Target, a zinc-finger domain-containing protein of the IS204/IS1001/IS1096/IS1165 transposase family from Achromatium sp. WMS3 (possibly a single domain of it): MILQDNQVLSKLLGIPGLKINFISQDTNGDTIIRATSTLHGTKCHVCGEHICKPCASGPQIKLRHTPIWGNKTYIRITPLRYVCEHCANKSTTTQVVDWYEQKCSCTKKYEKHILLLLINSTIQDVSIKEDISYDVVEGILERNISSQISYNLYTYTTHRNNKEEIL

Starting design, an 88-residue minibinder: DIYDRPMTIMQLMIHVLNVIAAIHNGILRDLDVGKQLVYNVLRAMKHNPKAEPYVDEYRRKADDAKDLKELEEAGDELVETLAEIKAQ

This is the structural model for those sequences.
């Protein structure tokens, strides 16, 4: 068993289950952290069994994270993938981790950071200050507030139907 | 040689963090190699007026490190010192 127990490295990301492999800056001064998941296996999305047999990984992804010492910060990670030996069609599953949603371009911690910035602020102001598009900020807000707020589901559903054609 | 040129405080921190990560991940296993990597950062620190006053202290700490754990601890302290300088 290999444990990562360095205080400075642990504080840097605030994400358990990651090993920091390398840190660099790009030409914009953004901090790029290459990391690897230390979690073993995942739950098959078809049958629910825990699976550990690796298969070909998908492409490297780049996730926006909270800033480090004032600089924009991204995590580069190659998601681990596993093949299920229980399913007849040998389904494959990308490792599920709790610190980012698959298909999202940022960490959950960054989404919380954005939600906090939206307190007493506007979507446009946060978009400008954080250098992310208006639609990305709006998507973060809608995804997190609609899943956690039961204030007026009817109003939200009506607004969503008029604003987006969700079919 | 990049260590003979001025670096920002943030660049210096990144170089130390990479040494710490290499030690912690078990990639860097030779104490003398680890010390040389720290000495390289200290050489770059000499060219930064805000970091230069700390070079002698961290040279001594690196020299006194008896193993990679002690060198890693010295690296951790150096990162924290550089972060305090950046915050001023």
């Amino acid at each position: 068993m290999i444990l990562q127990d360095n205080q400075v490295l642990s504080k840097l990301l605030g994400i358990p289950g990651l090993k920091i492999n390398f840190i660099s800056q790009d030409t914009n001064g953004d901090t790029i952290i290459r990391a690897t998941s230390t979690l073993h296996g995942t739950k098959c999305h078809v049958c629910g069994e825990h699976i550990c047999k690796p298969c070909a990984s998908g492409p490297q992804i780049k996730l926006r994270h909270t800033p480090i010492w004032g600089n924009k910060t991204y995590i580069r990670i190659t998601p681990l993938r596993y093949v299920c030996e229980h399913c007849a069609n040998k389904s494959t599953t990308t490792q599920v981790v709790d610190w980012y949603e698959q298909k999202c371009s940022c960490t959950k911690k960054y989404e919380k950071h954005i939600l906090l910035l939206l307190i007493n602020s506007t979507i446009q102001d946060v978009s400008i200050k954080e250098d992310i598009s208006y639609d990305v900020v709006e998507g973060i807000l809608e995804r997190n507030i609609s899943s956690q707020i039961s204030y007026n589901l009817y109003t939200y559903t009506t607004h969503r139907n008029n604003k987006e054609e969700i079919l | 040689d990049i260590y003979d040129r001025p670096m920002t405080i943030m660049q210096l921190m990144i170089h130390v963090l990479n040494v710490i990560a290499a030690i912690h991940n078990g990639i860097l296993r030779d104490l003398d190699v680890g010390k040389q990597l720290v000495y390289n950062v200290l050489r770059a620190m000499k060219h930064n007026p805000k970091a230069e006053p700390y070079v002698d202290e961290y040279r001594r700490k690196a020299d006194d490190a008896k193993d990679l754990k002690e060198l890693e601890e010295a690296g951790d302290e150096l990162v924290e010192t550089l972060a305090e300088i950046k915050a001023q």

The site combines the target's helical V8, L9 and L12, its strand from K19 to Q25, and loop residues including D5, N6 and W69. The binder covers it with helices 1 and 4. Every structure and outcome here comes from computation, so the verdicts reflect predicted interfaces and no measured affinity. Each mutant is built on and compared with the template, the best design so far. Substitutions always refer to the binder.

## Mutant 1

What does M10->F/A83->M do to the starting design?

It comes out level in the prediction, so the template stays. Both original residues lie against target W69. F10 keeps that contact and also reaches target Q25 and N71, while M83 still touches W69. Meanwhile, binder I14 loses target S24, binder V79 loses W69, and binder K86 loses its hydrogen bond to the W69 backbone. Gains and losses may cancel.

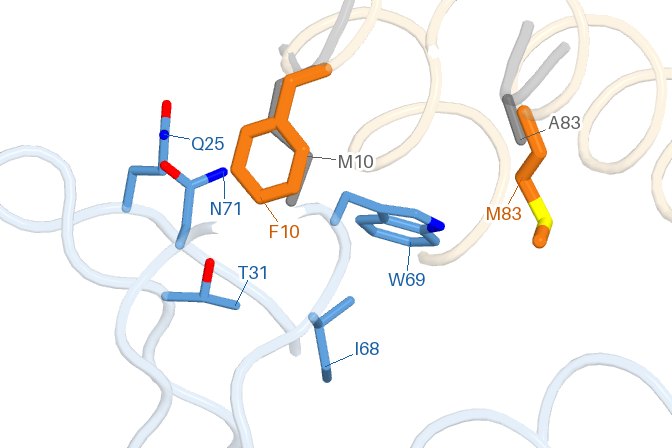
M10->F/A83->M near target Q25, W69 and N71, with old side chains in gray, new ones in orange and target residues in blue. These views use one predicted model apiece and draw its polar contacts as dashes; the description keeps to bonds found in a majority of the models.

## Mutant 2

How does G75->A, in helix 4, fare?

The prediction puts it even with the template, which is kept. Alanine generally suits a helix better than glycine, but neither makes steady contact with the target here.

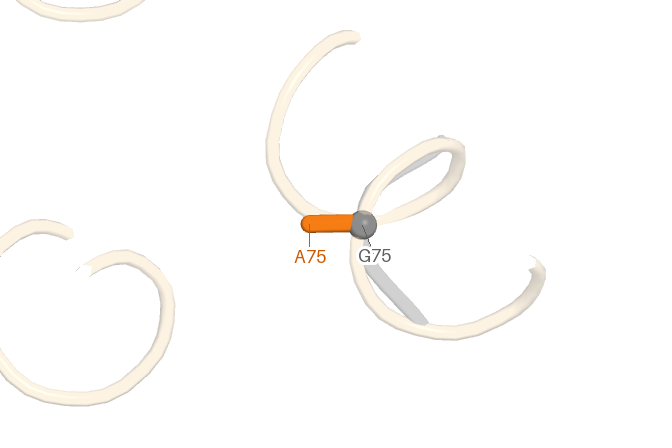
G75->A, with no target residue near enough to draw.

## Mutant 3

Does M13->I, in helix 1, make a difference?

The result is a predicted tie, and M13 stays. Like methionine, isoleucine rests against target W69, suggesting that either hydrophobic shape suits the ring. Binder K86 gains a hydrogen bond to target N71, while binder L17 loses touch with W69.

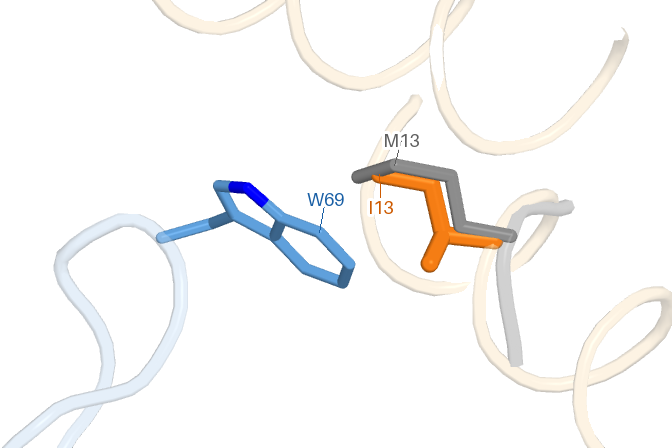
M13->I beside target W69.

## Mutant 4

Where does I14->V/N25->F place the design?

It comes out far behind in the prediction and is dropped. In the template's helix 1, I14 lies across target I23, S24 and Q25, and N25 touches target K19 and hydrogen-bonds to the backbone of target I20. The mutant docks differently, with V14 against target L141 and F25 only grazing target L153. Shortening one strand contact and removing the hydrogen-bonding amide from another may loosen the original grip, though this pair cannot separate the two effects.

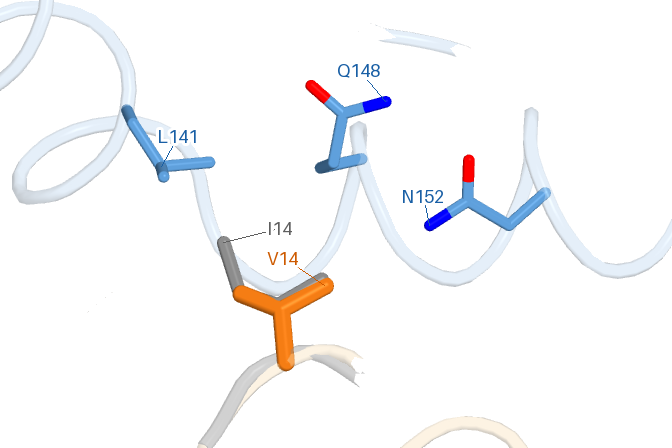
I14->V near target L141, Q148 and N152, with the template binder overlaid on the mutant's pose.

## Mutant 5

What follows from L17->F, in helix 1?

The design falls far behind in the prediction and is set aside. L17 fits among target L12, I23 and W69, whereas the F17 mutant cannot be placed with confidence. Phenylalanine is also hydrophobic, so the likely trouble is fitting a broad, rigid ring into a space that suits leucine.

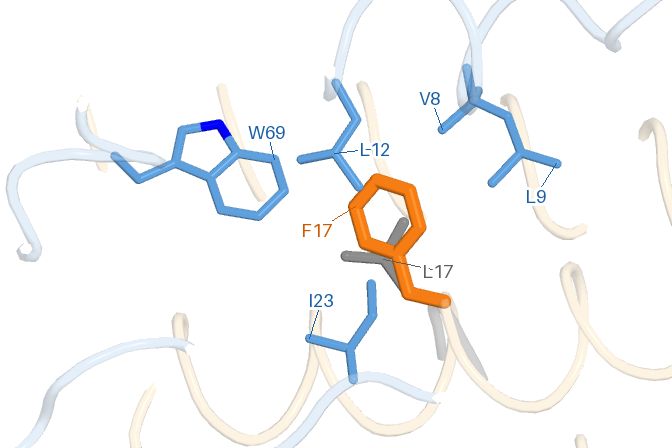
L17->F among target V8, L9, L12, I23 and W69.

## Mutant 6

How does I14->Y/H24->L compare with the template?

The prediction leaves it far behind, and neither substitution is kept. I14 normally meets the target strand, and H24, further along helix 1, meets target D5, N6 and L9. The mutant has no reliable pose. Tyrosine may crowd the strand, or leucine may suit the polar D5 and N6 poorly.

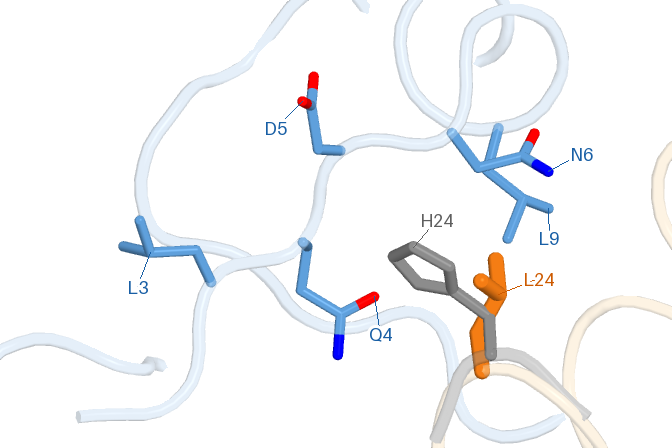
H24->L near target Q4, D5, N6 and L9, with the mutant overlaid on the template's pose.

## Mutant 7

What is the effect of V79->L, in helix 4?

This mutant comes out far behind in the prediction, so valine stays. V79 nestles against target V8 and W69, but with leucine no dependable arrangement emerges. The longer side chain plausibly overfills a tight space.

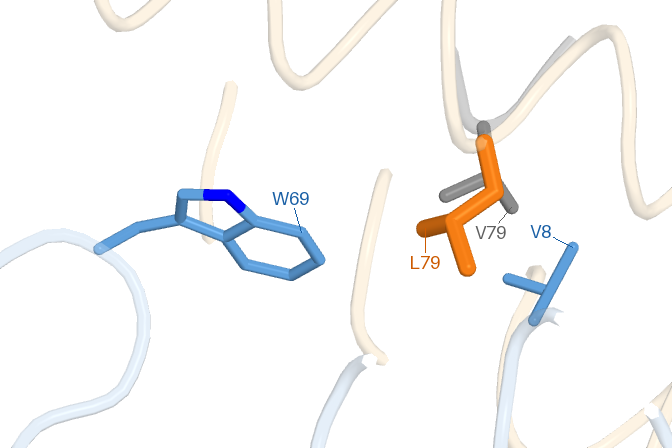
V79->L beside target V8 and W69.

## Mutant 8

How does L37->K, in helix 2, turn out?

It comes out ahead in the prediction and becomes the template. Neither leucine nor lysine touches the target steadily, so the contacts do not explain the gain. A charged side chain might suit the binder's own surface better, but that is conjecture.

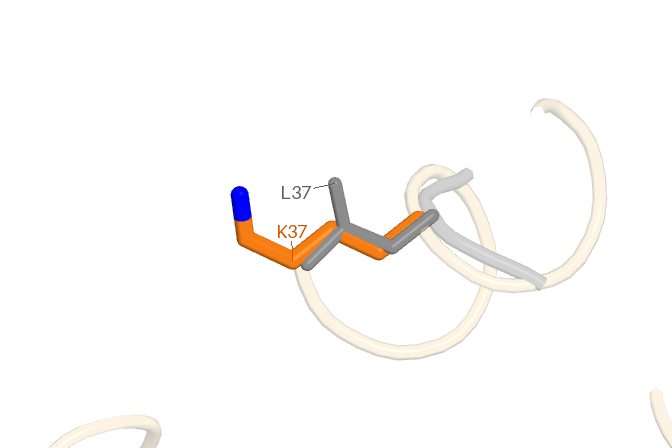
L37->K, with no target residue close enough to show.

## Mutant 9

What happens with N25->S/A83->S?

The pair comes out behind in the prediction and is discarded. S25 only brushes target K19 and lacks asparagine's hydrogen bond to the backbone of target I20, probably because it is too short. S83 still touches target W69, now with a more polar side chain, and binder K86 loses its hydrogen bond to that residue's backbone. Either substitution could contribute.

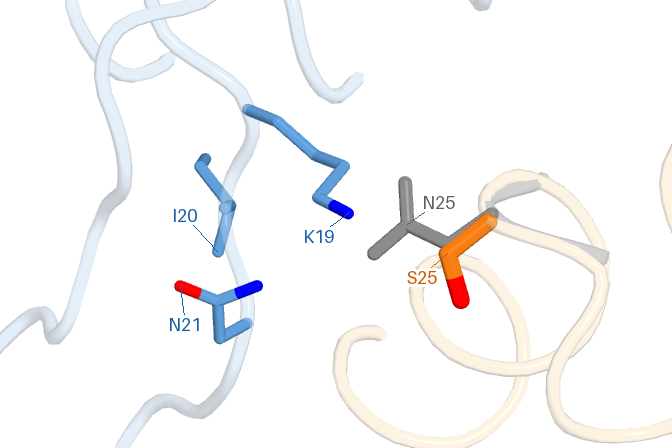
N25->S beside target K19, I20 and N21.

## Mutant 10

What does I14->V do by itself?

In the prediction it lands far behind, and isoleucine is retained. The fit against target I23, S24 and Q25 gives way to an uncertain placement. Valine is only one carbon smaller, so this stretch of strand appears to need isoleucine's particular reach and shape. This substitution could be enough to account for mutant 4.

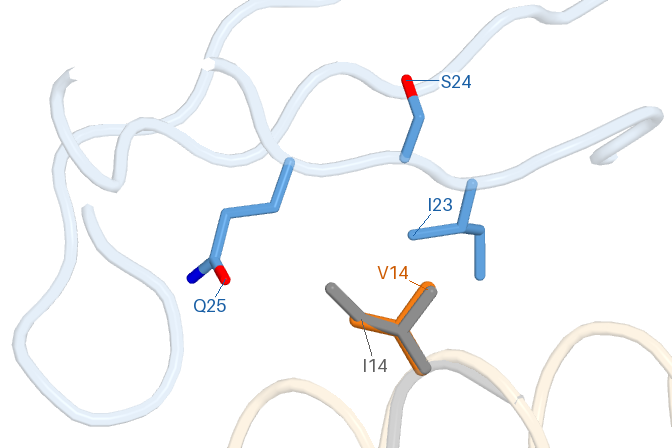
I14->V near target I23, S24 and Q25, with the mutant overlaid on the template's pose.

## Mutant 11

Where does A21->V/D67->T stand?

The prediction puts it ahead, and both substitutions join K37 in the template. In helix 1, A21 makes only glancing contact with target L9 and I20, whereas V21 presses against both and reaches target N21. Position 67, in a loop, has no steady target contact before or after. Valine filling a largely hydrophobic gap is a plausible explanation, although neither substitution is tested alone.

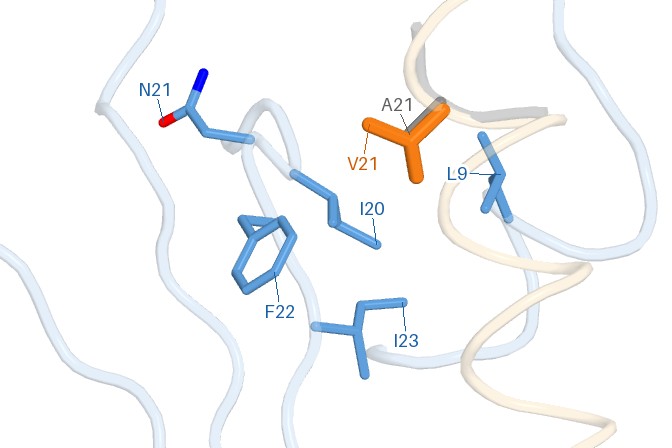
A21->V among target L9, I20, N21, F22 and I23.

## Mutant 12

Does D76->S/I85->L, in helix 4, change the standing?

The two designs come out about even in the prediction, and the template is unchanged. Like aspartate, S76 hydrogen-bonds to target N6 and touches target V8, so the negative charge seems dispensable. Position 85 makes no lasting target contact with either side chain.

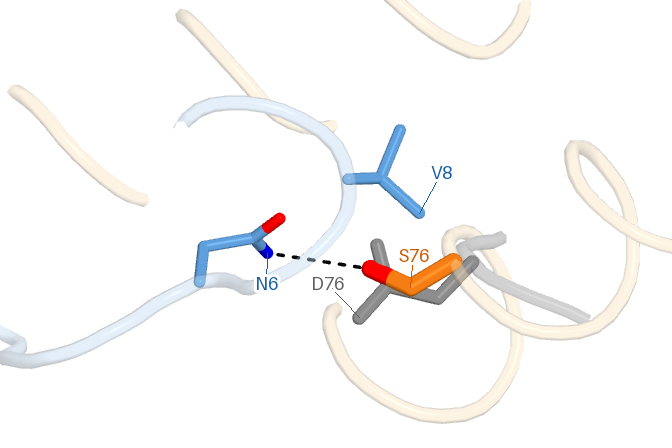
D76->S beside target N6 and V8.

## Mutant 13

How does I14->K/N18->S perform?

It comes out far behind in the prediction and goes no further. The template's N18 lies against target F22 and I23 and hydrogen-bonds to the I23 backbone, next to I14's patch of strand. The mutant binder settles elsewhere: K14 touches target I123 and Y154 and hydrogen-bonds to target Y134, while S18 meets target L118. A charged residue at 14 and a shorter one at 18 probably weaken the hold on the strand, though their shares are unknown.

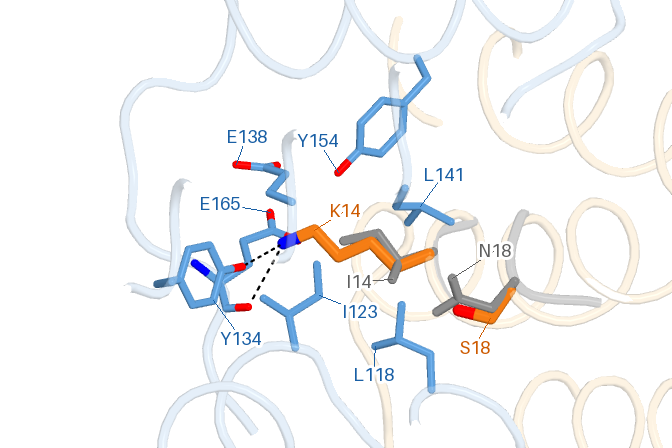
I14->K/N18->S near target L118, I123, Y134 and Y154, with the template binder overlaid on the mutant's pose.

## Mutant 14

What comes of M10->A/L17->D?

The mutant ends up far behind in the prediction and is not kept. In the template, M10 touches target W69 and N71, and L17 sits among target L12, I23 and W69. No confident docking replaces these contacts. Burying aspartate's charge among hydrophobic residues is likely costly, but the shortened side chain at 10 may matter too.

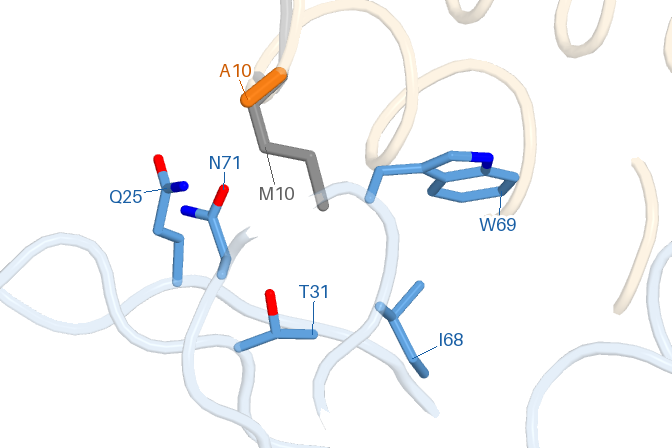
M10->A near target Q25, W69 and N71, with the mutant overlaid on the template's pose.

## Mutant 15

How does I27->E, in a loop, rank?

It comes out ahead in the prediction, and E27 is carried into the template. Neither residue has a steady target partner, leaving the gain unexplained by contacts. As at position 37, a charged residue replaces a hydrophobic one away from the interface.

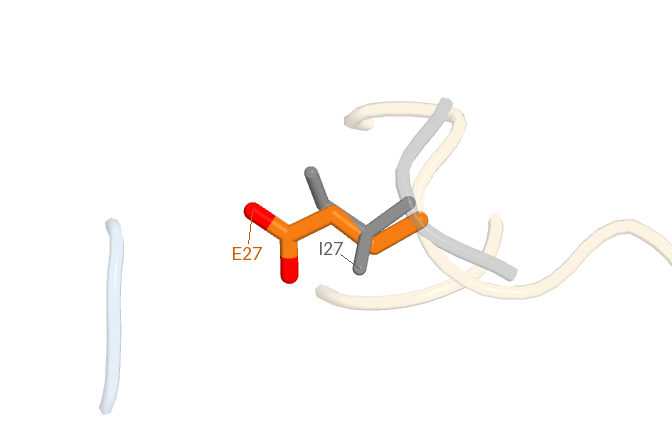
I27->E, with no target residue within drawing range.

## Mutant 16

What does M10->L do?

The prediction shows no real change, so M10 remains. Leucine touches target N71 instead of W69, and binder H24 loses a hydrogen bond that the template makes to the backbone of target Q4. Contact between position 10 and W69 appears not to be essential.

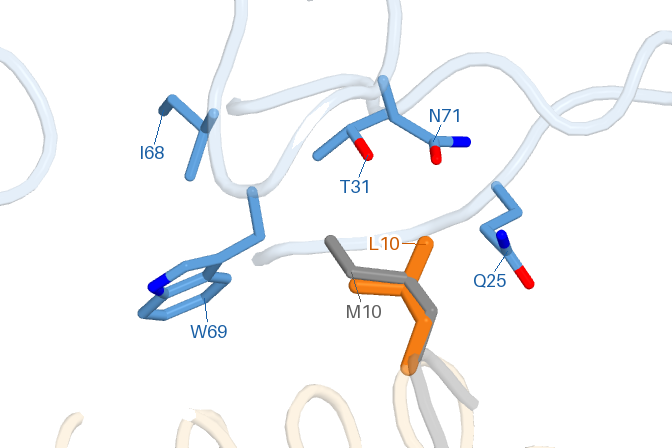
M10->L near target Q25, W69 and N71.

## Mutant 17

And how does M10->W fare?

It comes out level in the prediction, leaving the template in place. W10 keeps target W69, adds N71, and both touches and hydrogen-bonds to target T31. However, binder I14 loses target S24, binder L17 loses W69, and binder H24 loses its hydrogen bond to target Q4. As with phenylalanine, new contacts may be offset by losses elsewhere.

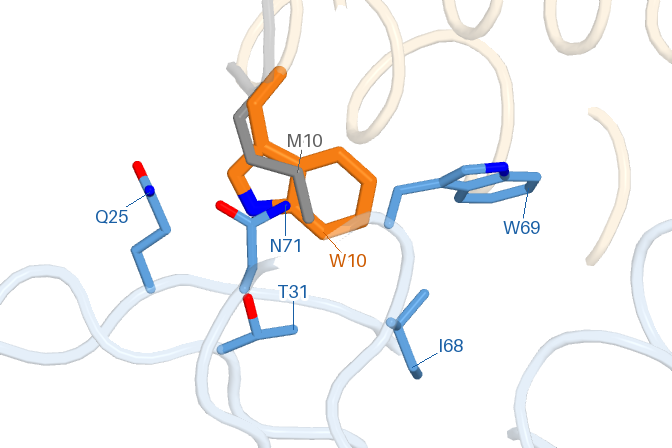
M10->W near target T31, W69 and N71.

## The design and its target

The best design is mutant 15, carrying A21->V/I27->E/L37->K/D67->T. It comes out far ahead of the start in the prediction, with a confidently modelled interface.

Final sequence: DIYDRPMTIMQLMIHVLNVIVAIHNGELRDLDVGKQKVYNVLRAMKHNPKAEPYVDEYRRKADDAKTLKELEEAGDELVETLAEIKAQ

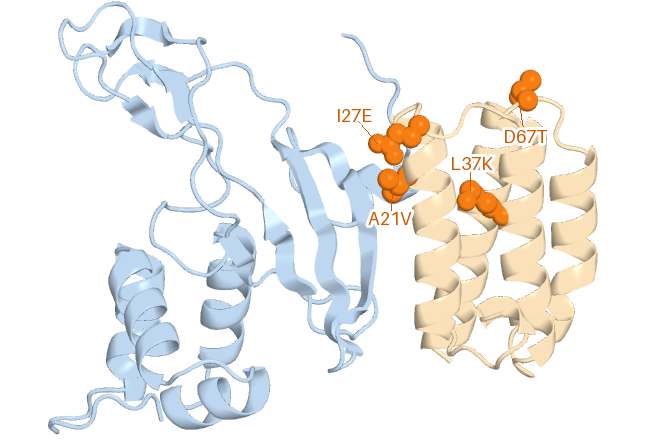
The final complex, with the target in pale blue, the binder in pale orange and side chains that differ from the start as orange spheres.

The predictions favor closely fitted aliphatic side chains at the center: binder I14 on target I23, S24 and Q25, binder L17 against target I23 and W69, and binder V79 against target V8 and W69. Even conservative changes are best avoided here, since valine at 14, phenylalanine at 17 and leucine at 79 each suffice for a large predicted setback. Binder V21, against target L9, I20 and N21, belongs to a favored pair of substitutions.

Around this center, the predictions favor keeping the polar contacts. Binder N18 and N25 hydrogen-bond to the target strand's backbone, and binder H24 to the backbone of target Q4. Every mutant replacing one of these falls behind, though always with a second substitution present. Binder E72 and D76 hydrogen-bond to target N6, a role serine can also fill at 76, and binder K86 bonds to target N71 and the W69 backbone.

Binder positions 10, 13 and 83, around target W69, accept the other hydrophobic residues tried in mutants that tie, but extra bulk brings no predicted advantage. Away from the interface, the predictions favor charged residues at binder positions 27 and 37, for reasons the contacts do not reveal.